User: Here are an ArsC family protein from Flavobacteriales and a 66-residue minibinder designed against it.

Target: MITILHNNRCGKSRAALQFLESKGLQFEVRNYLENPLSEVEIEDLLSKLDTSIHNIIRKNEDLWKENFSETTYSDSGLVSILANYPKLLQRPIVIKDNKAIIAREIEKLEKFL

Starting binder: QNFPFTAQELVDMRIAIAGLIEGKKERKRKVPEGSRASIRLQAEIEELRAMSRGVKRQLDAVHAAQ

Modelled complex:
Amino acid sequence: MITILHNNRCGKSRAALQFLESKGLQFEVRNYLENPLSEVEIEDLLSKLDTSIHNIIRKNEDLWKENFSETTYSDSGLVSILANYPKLLQRPIVIKDNKAIIAREIEKLEKFL
Amino acid sequence: QNFPFTAQELVDMRIAIAGLIEGKKERKRKVPEGSRASIRLQAEIEELRAMSRGVKRQLDAVHAAQ
Repeated sequence: MITILHNNRCGKSRAALQFLESKGLQFEVRNYLENPLSEVEIEDLLSKLDTSIHNIIRKNEDLWKENFSETTYSDSGLVSILANYPKLLQRPIVIKDNKAIIAREIEKLEKFL
Repeated sequence: QNFPFTAQELVDMRIAIAGLIEGKKERKRKVPEGSRASIRLQAEIEELRAMSRGVKRQLDAVHAAQ
């Protein structure tokens, strides 16, 4: 099963979606801004990514810079922030079985699949 | 330890205050600049920011004690 965590207003997210379609793959689309990931789902996602939570938070967002920067958070605190503010989640993310990748480069997505 | 709130409770307060600020900022964008509504919303935002800075100071103190 393949799932894409998708934001249709993001060019890289649309490119990843179009790539999956072009390969004829069966996949599900999670519009994570409309259907946010719970804390449990974020923790599960992190177990499938080989990266820290710091690499999946969009720290260039004004929301982050204005409200959450300048303080160190535990991993559980960052999970809570992401669950409450899904626009801070890096995208797109493609999940395949027990692995996941931040799929912002088509070459990396192709190799992941 | 003499902290009235746990680290997680303080994070939850920061999260809640951020939501209130963002909501008021969105409403302020929909009213004329300089209007009574805009001035009132800005004052409310500043009050929330001050509240959040107080929560941040408590959170930093909890972390420094660990």

How does the binder sit?

Advisor: The structures are models, and every effect on binding comes from a calculation rather than an experiment. Binder helix 1 makes most of the contacts. Its I15 nestles among target F68, S80, I81, N84 and Y85, its A18 meets target N67, F68 and Y85, and its K25 forms a salt bridge with target E66. Helix 2 runs along the target loop from E70 to Y73. Each round changes the best binder so far, called the parent.

User: Is the A18->H/I21->N variant a stronger binder than the parent?

Advisor: No, it is predicted to be far weaker, with no reliable placement on the target. In the parent, A18 fits against target N67, F68 and Y85, while I21 only grazes N67. Histidine may be too bulky for alanine's spot, though either change could be responsible.

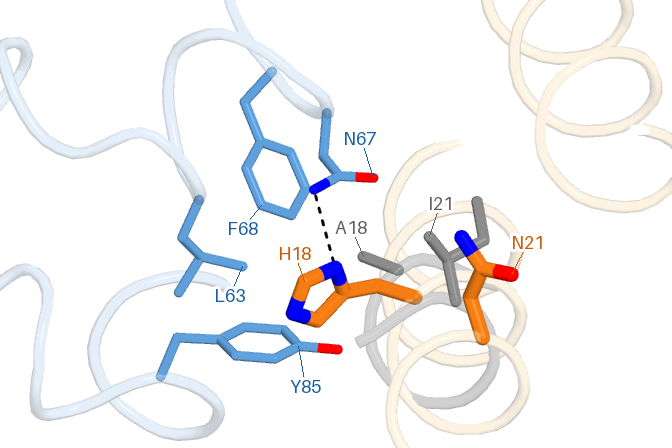
A18->H/I21->N near target L63, N67, F68 and Y85, with old side chains gray, new ones orange and target residues blue. Only one of the repeated predictions is pictured each time, with dashes for its possible hydrogen bonds; the description keeps to bonds found in a majority of the models.

User: Does Q8->K/D60->L/H63->S still hold onto the target as well as before?

Advisor: No, it is expected to hold on less well. The hydrogen bonds from binder Q8 to target S80 and from binder H63 to the target's T72 backbone both vanish, and position 60 still only brushes target T71. Those losses may explain the drop.

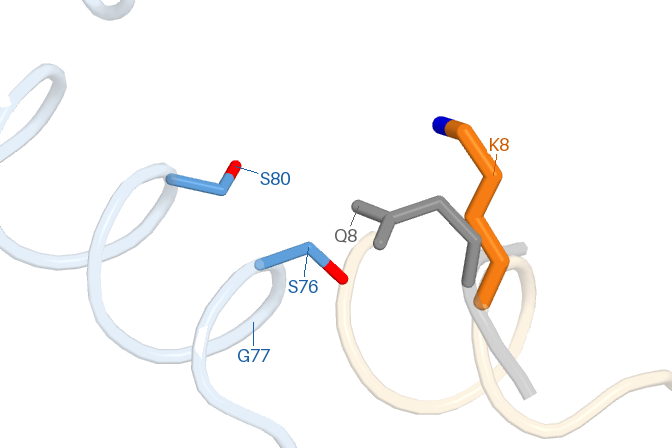
Q8->K beside target S76, G77 and S80.

User: Would L10->Y/D12->N hurt the binder's grip?

Advisor: No, the predicted grip improves. Neither leucine nor tyrosine at binder position 10 makes lasting contact, and N12 adds just a faint touch on target S80, so the contacts don't explain the gain. This variant becomes the parent.

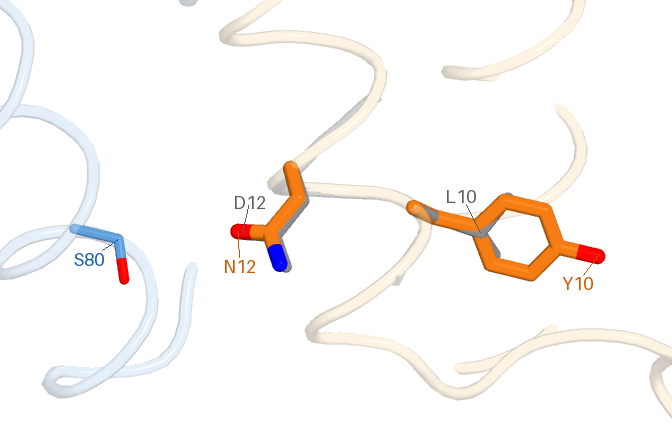
D12->N/L10->Y, with target S80.

User: Is I15->S a stronger binder?

Advisor: No, it is predicted to be much weaker, and no dependable pose emerges. Binder I15 fills the patch formed by target F68, S80, I81, N84 and Y85. Small, polar serine probably leaves that partly greasy surface uncovered, which suggests isoleucine anchors the interface.

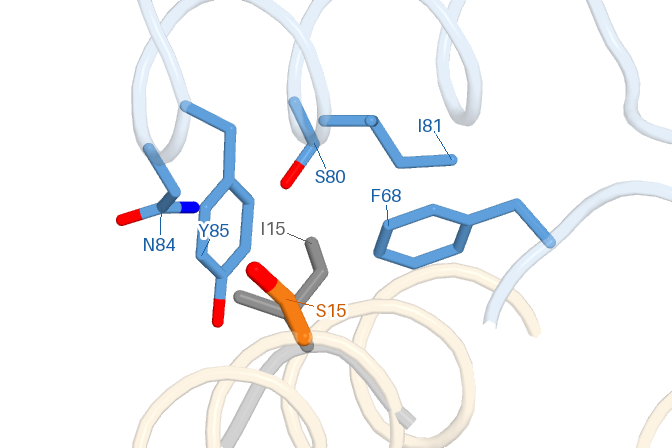
I15->S amid target F68, S80, I81, N84 and Y85.

User: Does Q8->M/V11->T/K56->A hold on as well as the parent?

Advisor: Yes, and even better in the prediction. Binder M8 trades the hydrogen bond to target S80 for packing against S76 and G77. T11, shaped like valine, keeps target Y73 and G77, and position 56 shifts from target E70 to T71. Binder R14 gains a hydrogen bond to target Y73, while binder H63 loses its bond to T72. This round can't apportion credit, and all three changes carry forward.

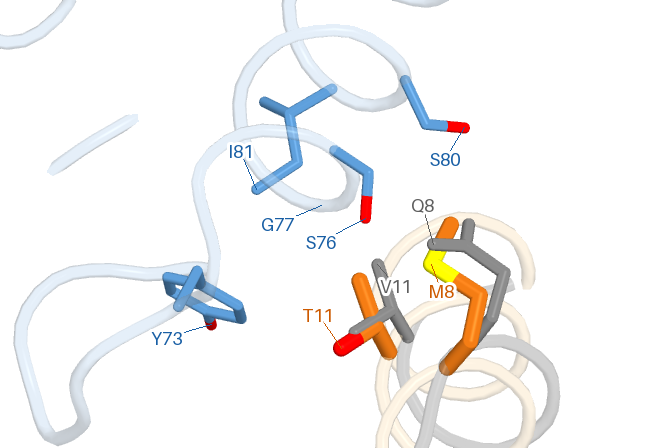
Q8->M/V11->T beside target Y73, S76, G77, S80 and I81.

User: Would T11->V/R14->Y/I21->M hurt the grip?

Advisor: Yes, the predicted grip weakens sharply, leaving no trustworthy pose. Binder R14 can no longer bond to target Y73 and the N67 backbone. Valine at 11 was tolerated earlier and I21 is marginal, so the rigid tyrosine ring is a plausible but unproven culprit.

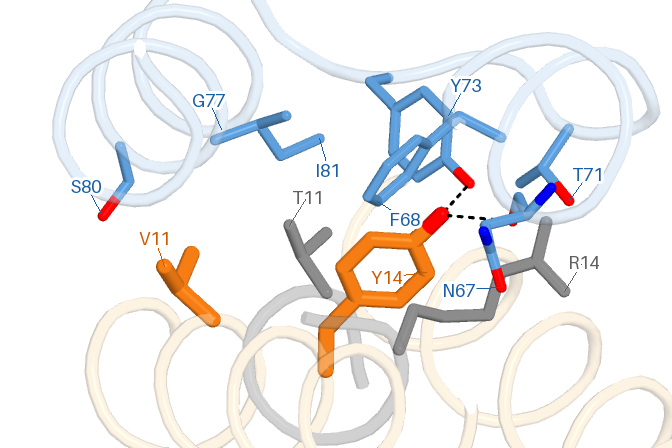
R14->Y/T11->V near target N67, F68, Y73 and G77.

User: Is A56->K stronger than the parent?

Advisor: No, it is predicted to be weaker. Alanine rests against target T71; lysine keeps that, adds packing and a backbone hydrogen bond at target E70, and binder H63 regains its bond to T72. These additions don't explain the decline, but this reversal suggests K56->A contributed to the earlier gain.

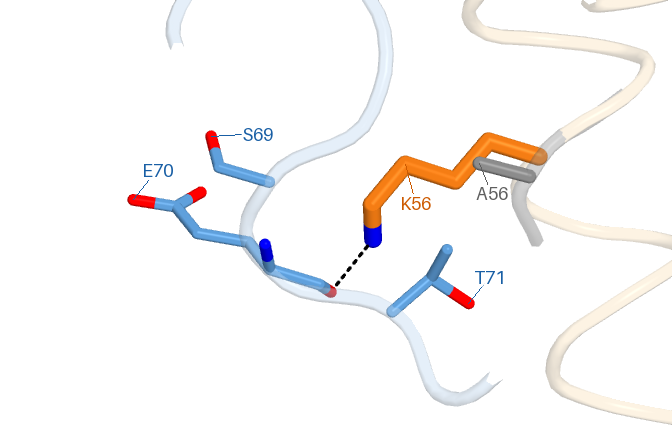
A56->K beside target S69, E70 and T71.

User: Does M8->Q still hold on as well?

Advisor: Yes, about as well, by the calculation. Glutamine gives up methionine's packing against target S76 and G77 and recovers the hydrogen bond to S80. Either flexible side chain seems to suit this small, partly polar patch. The parent keeps M8.

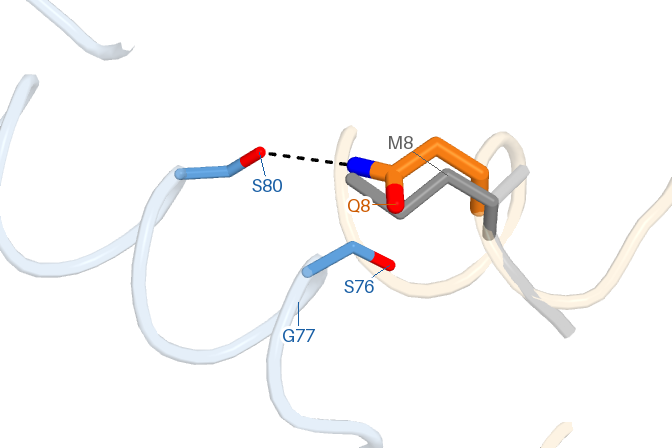
M8->Q beside target S76, G77 and S80.

User: Would N12->Y/G19->F/K25->N hurt the grip?

Advisor: Yes, binding is expected to weaken. Binder F19 keeps the backbone hydrogen bond to target Y85 and adds packing against N84 and Y85, while Y12 still only skims S80. N25 reduces the salt bridge with target E66 to a hydrogen bond. That lost charge pairing may outweigh the additions, including new hydrogen bonds from binder R14 and E22.

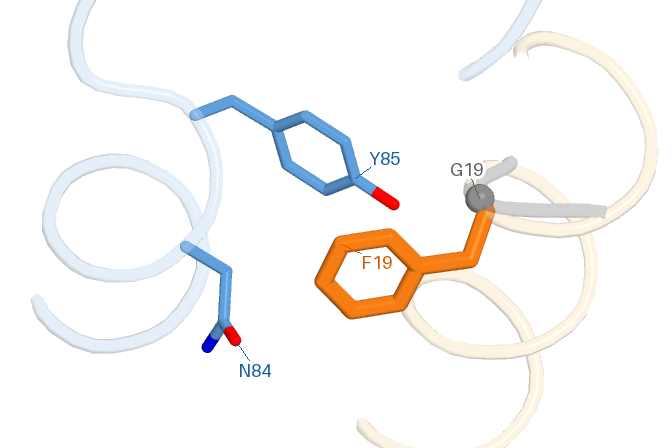
G19->F beside target N84 and Y85.

User: Is A18->N/E22->T/H63->T a stronger binder?

Advisor: No, it is predicted to be far weaker and finds no convincing pose. In the parent, E22 leans on target L63, and H63 is peripheral. A18 again gives way to something larger and more polar, so crowding at target F68 and Y85 is one possible cause.

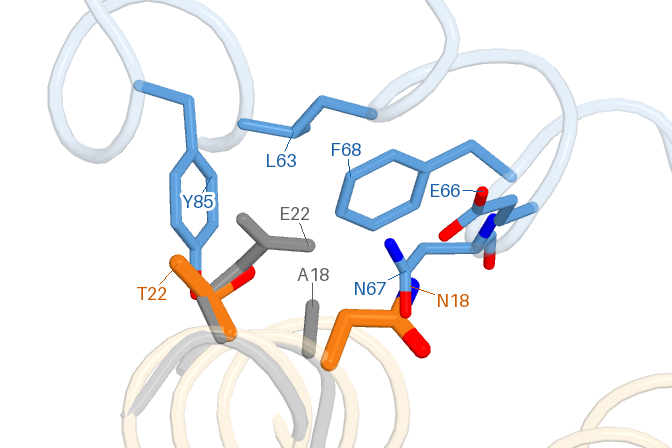
A18->N/E22->T laid onto the parent's pose, near target L63, E66, N67, F68 and Y85.

User: Does I15->T/R49->Y/S52->Q hold on as well as before?

Advisor: No, its predicted hold is much poorer, with no reliable placement. Threonine makes the binder's anchor smaller and more polar, and tyrosine can't reproduce binder R49's salt bridge with target E66. Either could matter, while S52 only grazes target N67 in the parent.

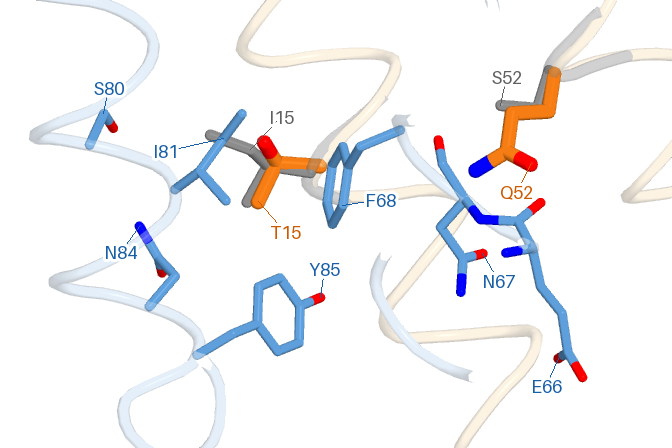
I15->T/S52->Q laid onto the parent's pose, near target E66, N67, F68, I81 and Y85.

User: Would I15->F/D60->S hurt the grip?

Advisor: Yes, severely in the prediction, and the pose becomes uncertain. Phenylalanine is hydrophobic, but its broad ring may not fit where isoleucine does. The variant also replaces binder D60, which hydrogen-bonds to target T71 in the parent, so the ring can't take all the blame.

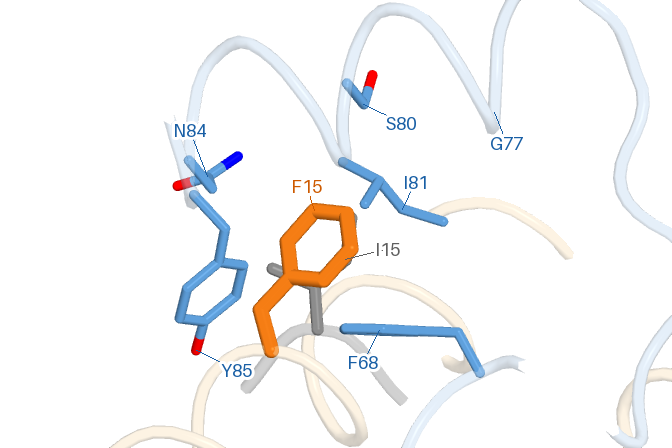
I15->F amid target F68, S80, I81, N84 and Y85.

User: Is M8->F/E22->D stronger?

Advisor: No, it is predicted to be much weaker. Binder position 8 moves from target S76 and G77 to G77 and S80, and the shorter D22 loses glutamate's contact with target L63. Lost reach at 22 or a stiff ring at 8 could be responsible.

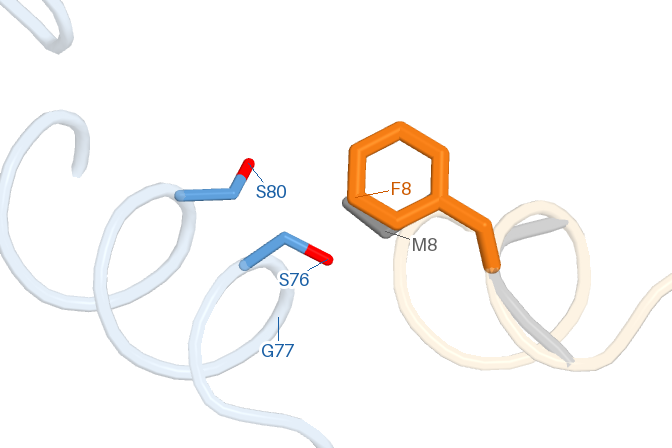
M8->F beside target S76, G77 and S80.

User: Does T11->E/R49->M/D60->A still hold on as well?

Advisor: No, it is expected to hold far less well. Binder E11 keeps target Y73 but leaves G77 and hydrogen-bonds to S74. M49 loses the salt bridge to target E66, and A60 the hydrogen bond to T71. Binder M8 and A56 also lose their packing, and a new salt bridge from binder E22 to target K87 apparently can't compensate.

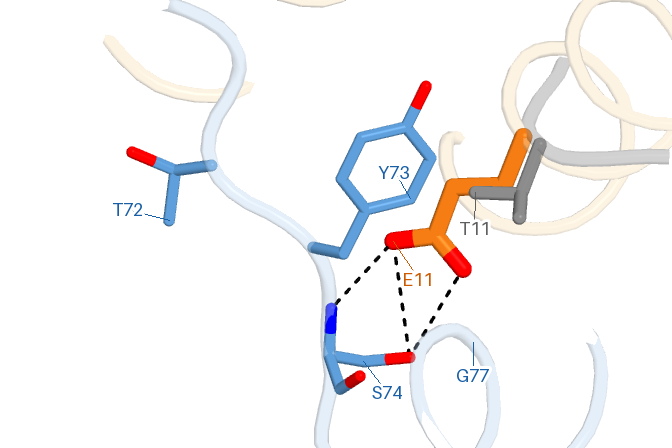
T11->E beside target T72, Y73, S74 and G77.

User: Would R14->H/A18->I hurt the grip?

Advisor: Yes, predicted binding falls steeply. Binder H14 keeps arginine's hydrogen bonds, and I18 touches the same target residues as alanine. However, binder I15 loses target F68, R49 loses E66 and A56 loses T71. Extra bulk at 18 may shift the helices, though its effect isn't isolated.

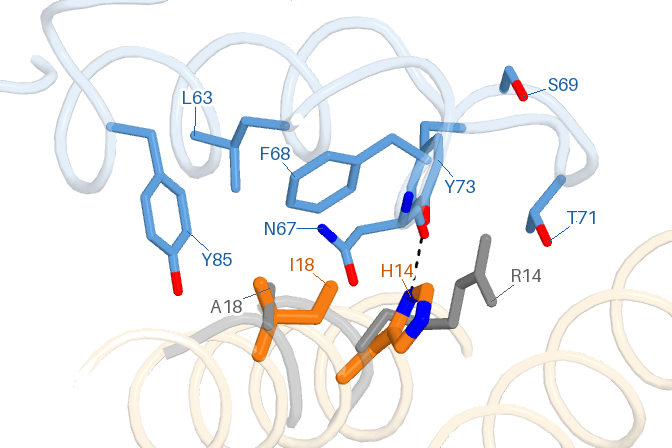
A18->I/R14->H near target N67, F68, Y73 and Y85.

User: Is R14->I a stronger binder than the parent?

Advisor: Yes, it is predicted to be stronger. Binder position 14 gives up hydrogen bonds to target Y73 and the N67 backbone and instead lies against F68, which binder I15 now releases. Covering that aromatic ring with a compact hydrocarbon seems worth more than arginine's polar contacts. This becomes the parent.

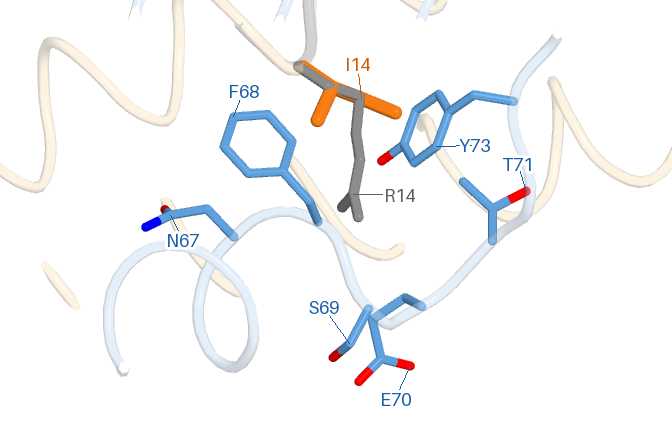
R14->I near target N67, F68 and Y73.

User: Does I21->P/A56->G hold on as well?

Advisor: No, the predicted hold is far worse, without a credible pose. Binder I21 hardly meets target N67, but proline tends to break a helix. Glycine can loosen helix 2 and removes the methyl group resting against target E70 and T71. The damage may lie in the binder's own fold.

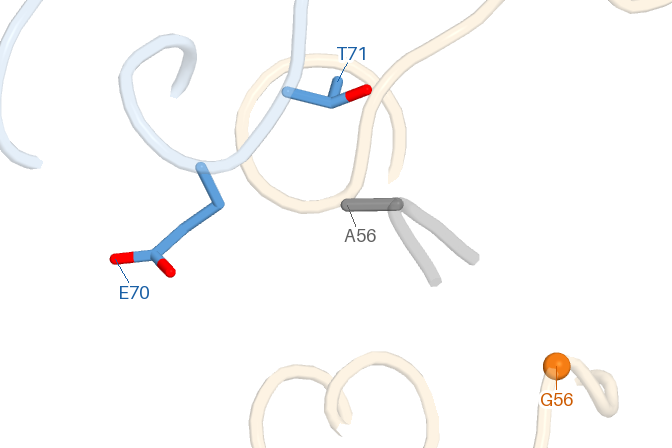
A56->G laid onto the parent's pose, beside target E70 and T71.

User: Would R53->K hurt the grip?

Advisor: No, binding is expected to hold steady. Both residues lie against target E70, and both are long and positively charged, which probably makes them interchangeable here. The parent keeps R53.

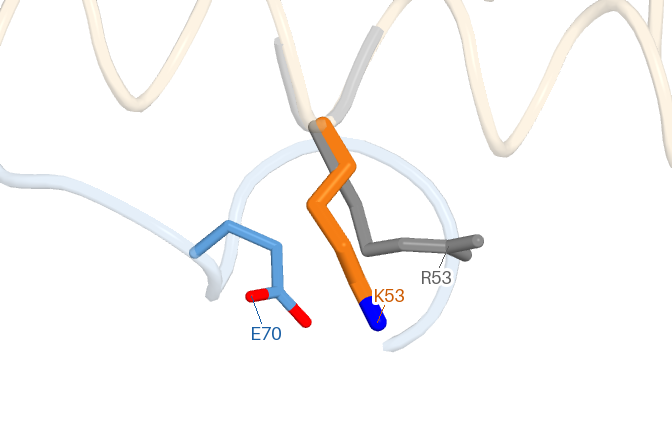
R53->K beside target E70.

User: Is T11->H a stronger binder?

Advisor: No, it is predicted to be far weaker. Histidine keeps target Y73 and G77, reaches I81 and hydrogen-bonds to the G77 backbone. But binder M8 loses G77 and binder L59 loses Y73, suggesting that the ring wedges its neighbours away from the target.

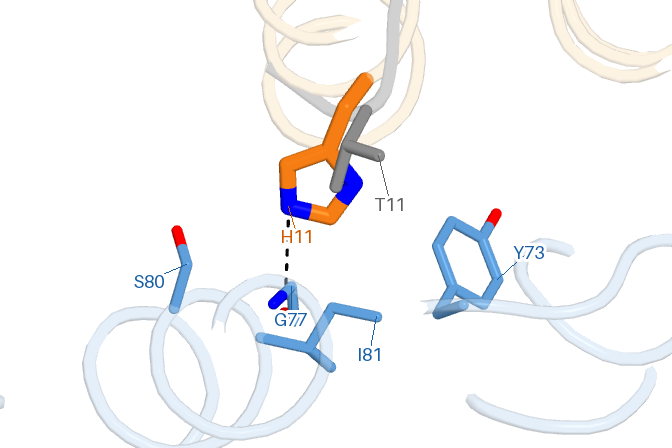
T11->H beside target Y73, G77, S80 and I81.

User: Which design comes out best overall?

Advisor: The one carrying Q8->M/L10->Y/V11->T/D12->N/R14->I/K56->A. It is predicted to bind far better than the start, with a confidently modelled interface.

Final binder: QNFPFTAMEYTNMIIAIAGLIEGKKERKRKVPEGSRASIRLQAEIEELRAMSRGVARQLDAVHAAQ

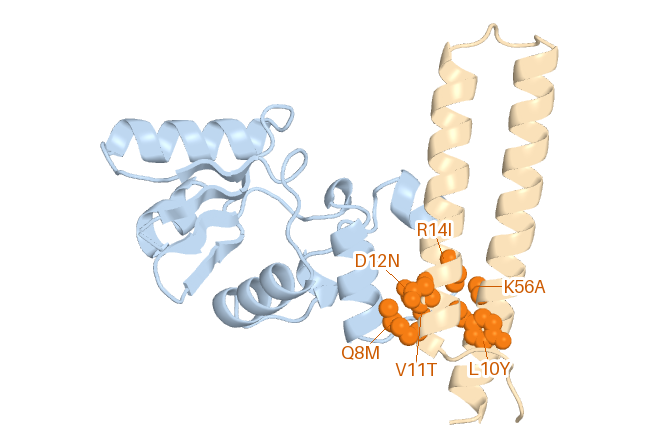
The final complex, with the target pale blue, the binder pale orange and side chains that differ from the start as orange spheres.

User: So what does this target want from a binder?

Advisor: The predictions favor a snug, mostly hydrophobic face on helix 1. Isoleucine at binder position 15 covers target S80, I81 and N84, and isoleucine at 14 covers F68. Small residues flank them: threonine or valine at 11 against target Y73 and G77, and alanine at 18 against N67, F68 and Y85. Position 8 accepts methionine or glutamine.

Around that core, the favored design pairs binder K25 and R49 with target E66, and sets binder E22 against L63, L59 against Y73 and D60 against T71, though none of these is tested alone. Beside target E70, position 53 takes arginine or lysine, while 56 prefers alanine to lysine.

The predictions argue against serine at 15 and histidine at 11. Less certainly, since they come with other changes, they disfavor threonine or phenylalanine at 15, larger residues at 18, lost salt bridges to target E66, and helix-breaking substitutions. Added contacts are no guarantee of better predicted binding, especially when neighbouring residues lose theirs.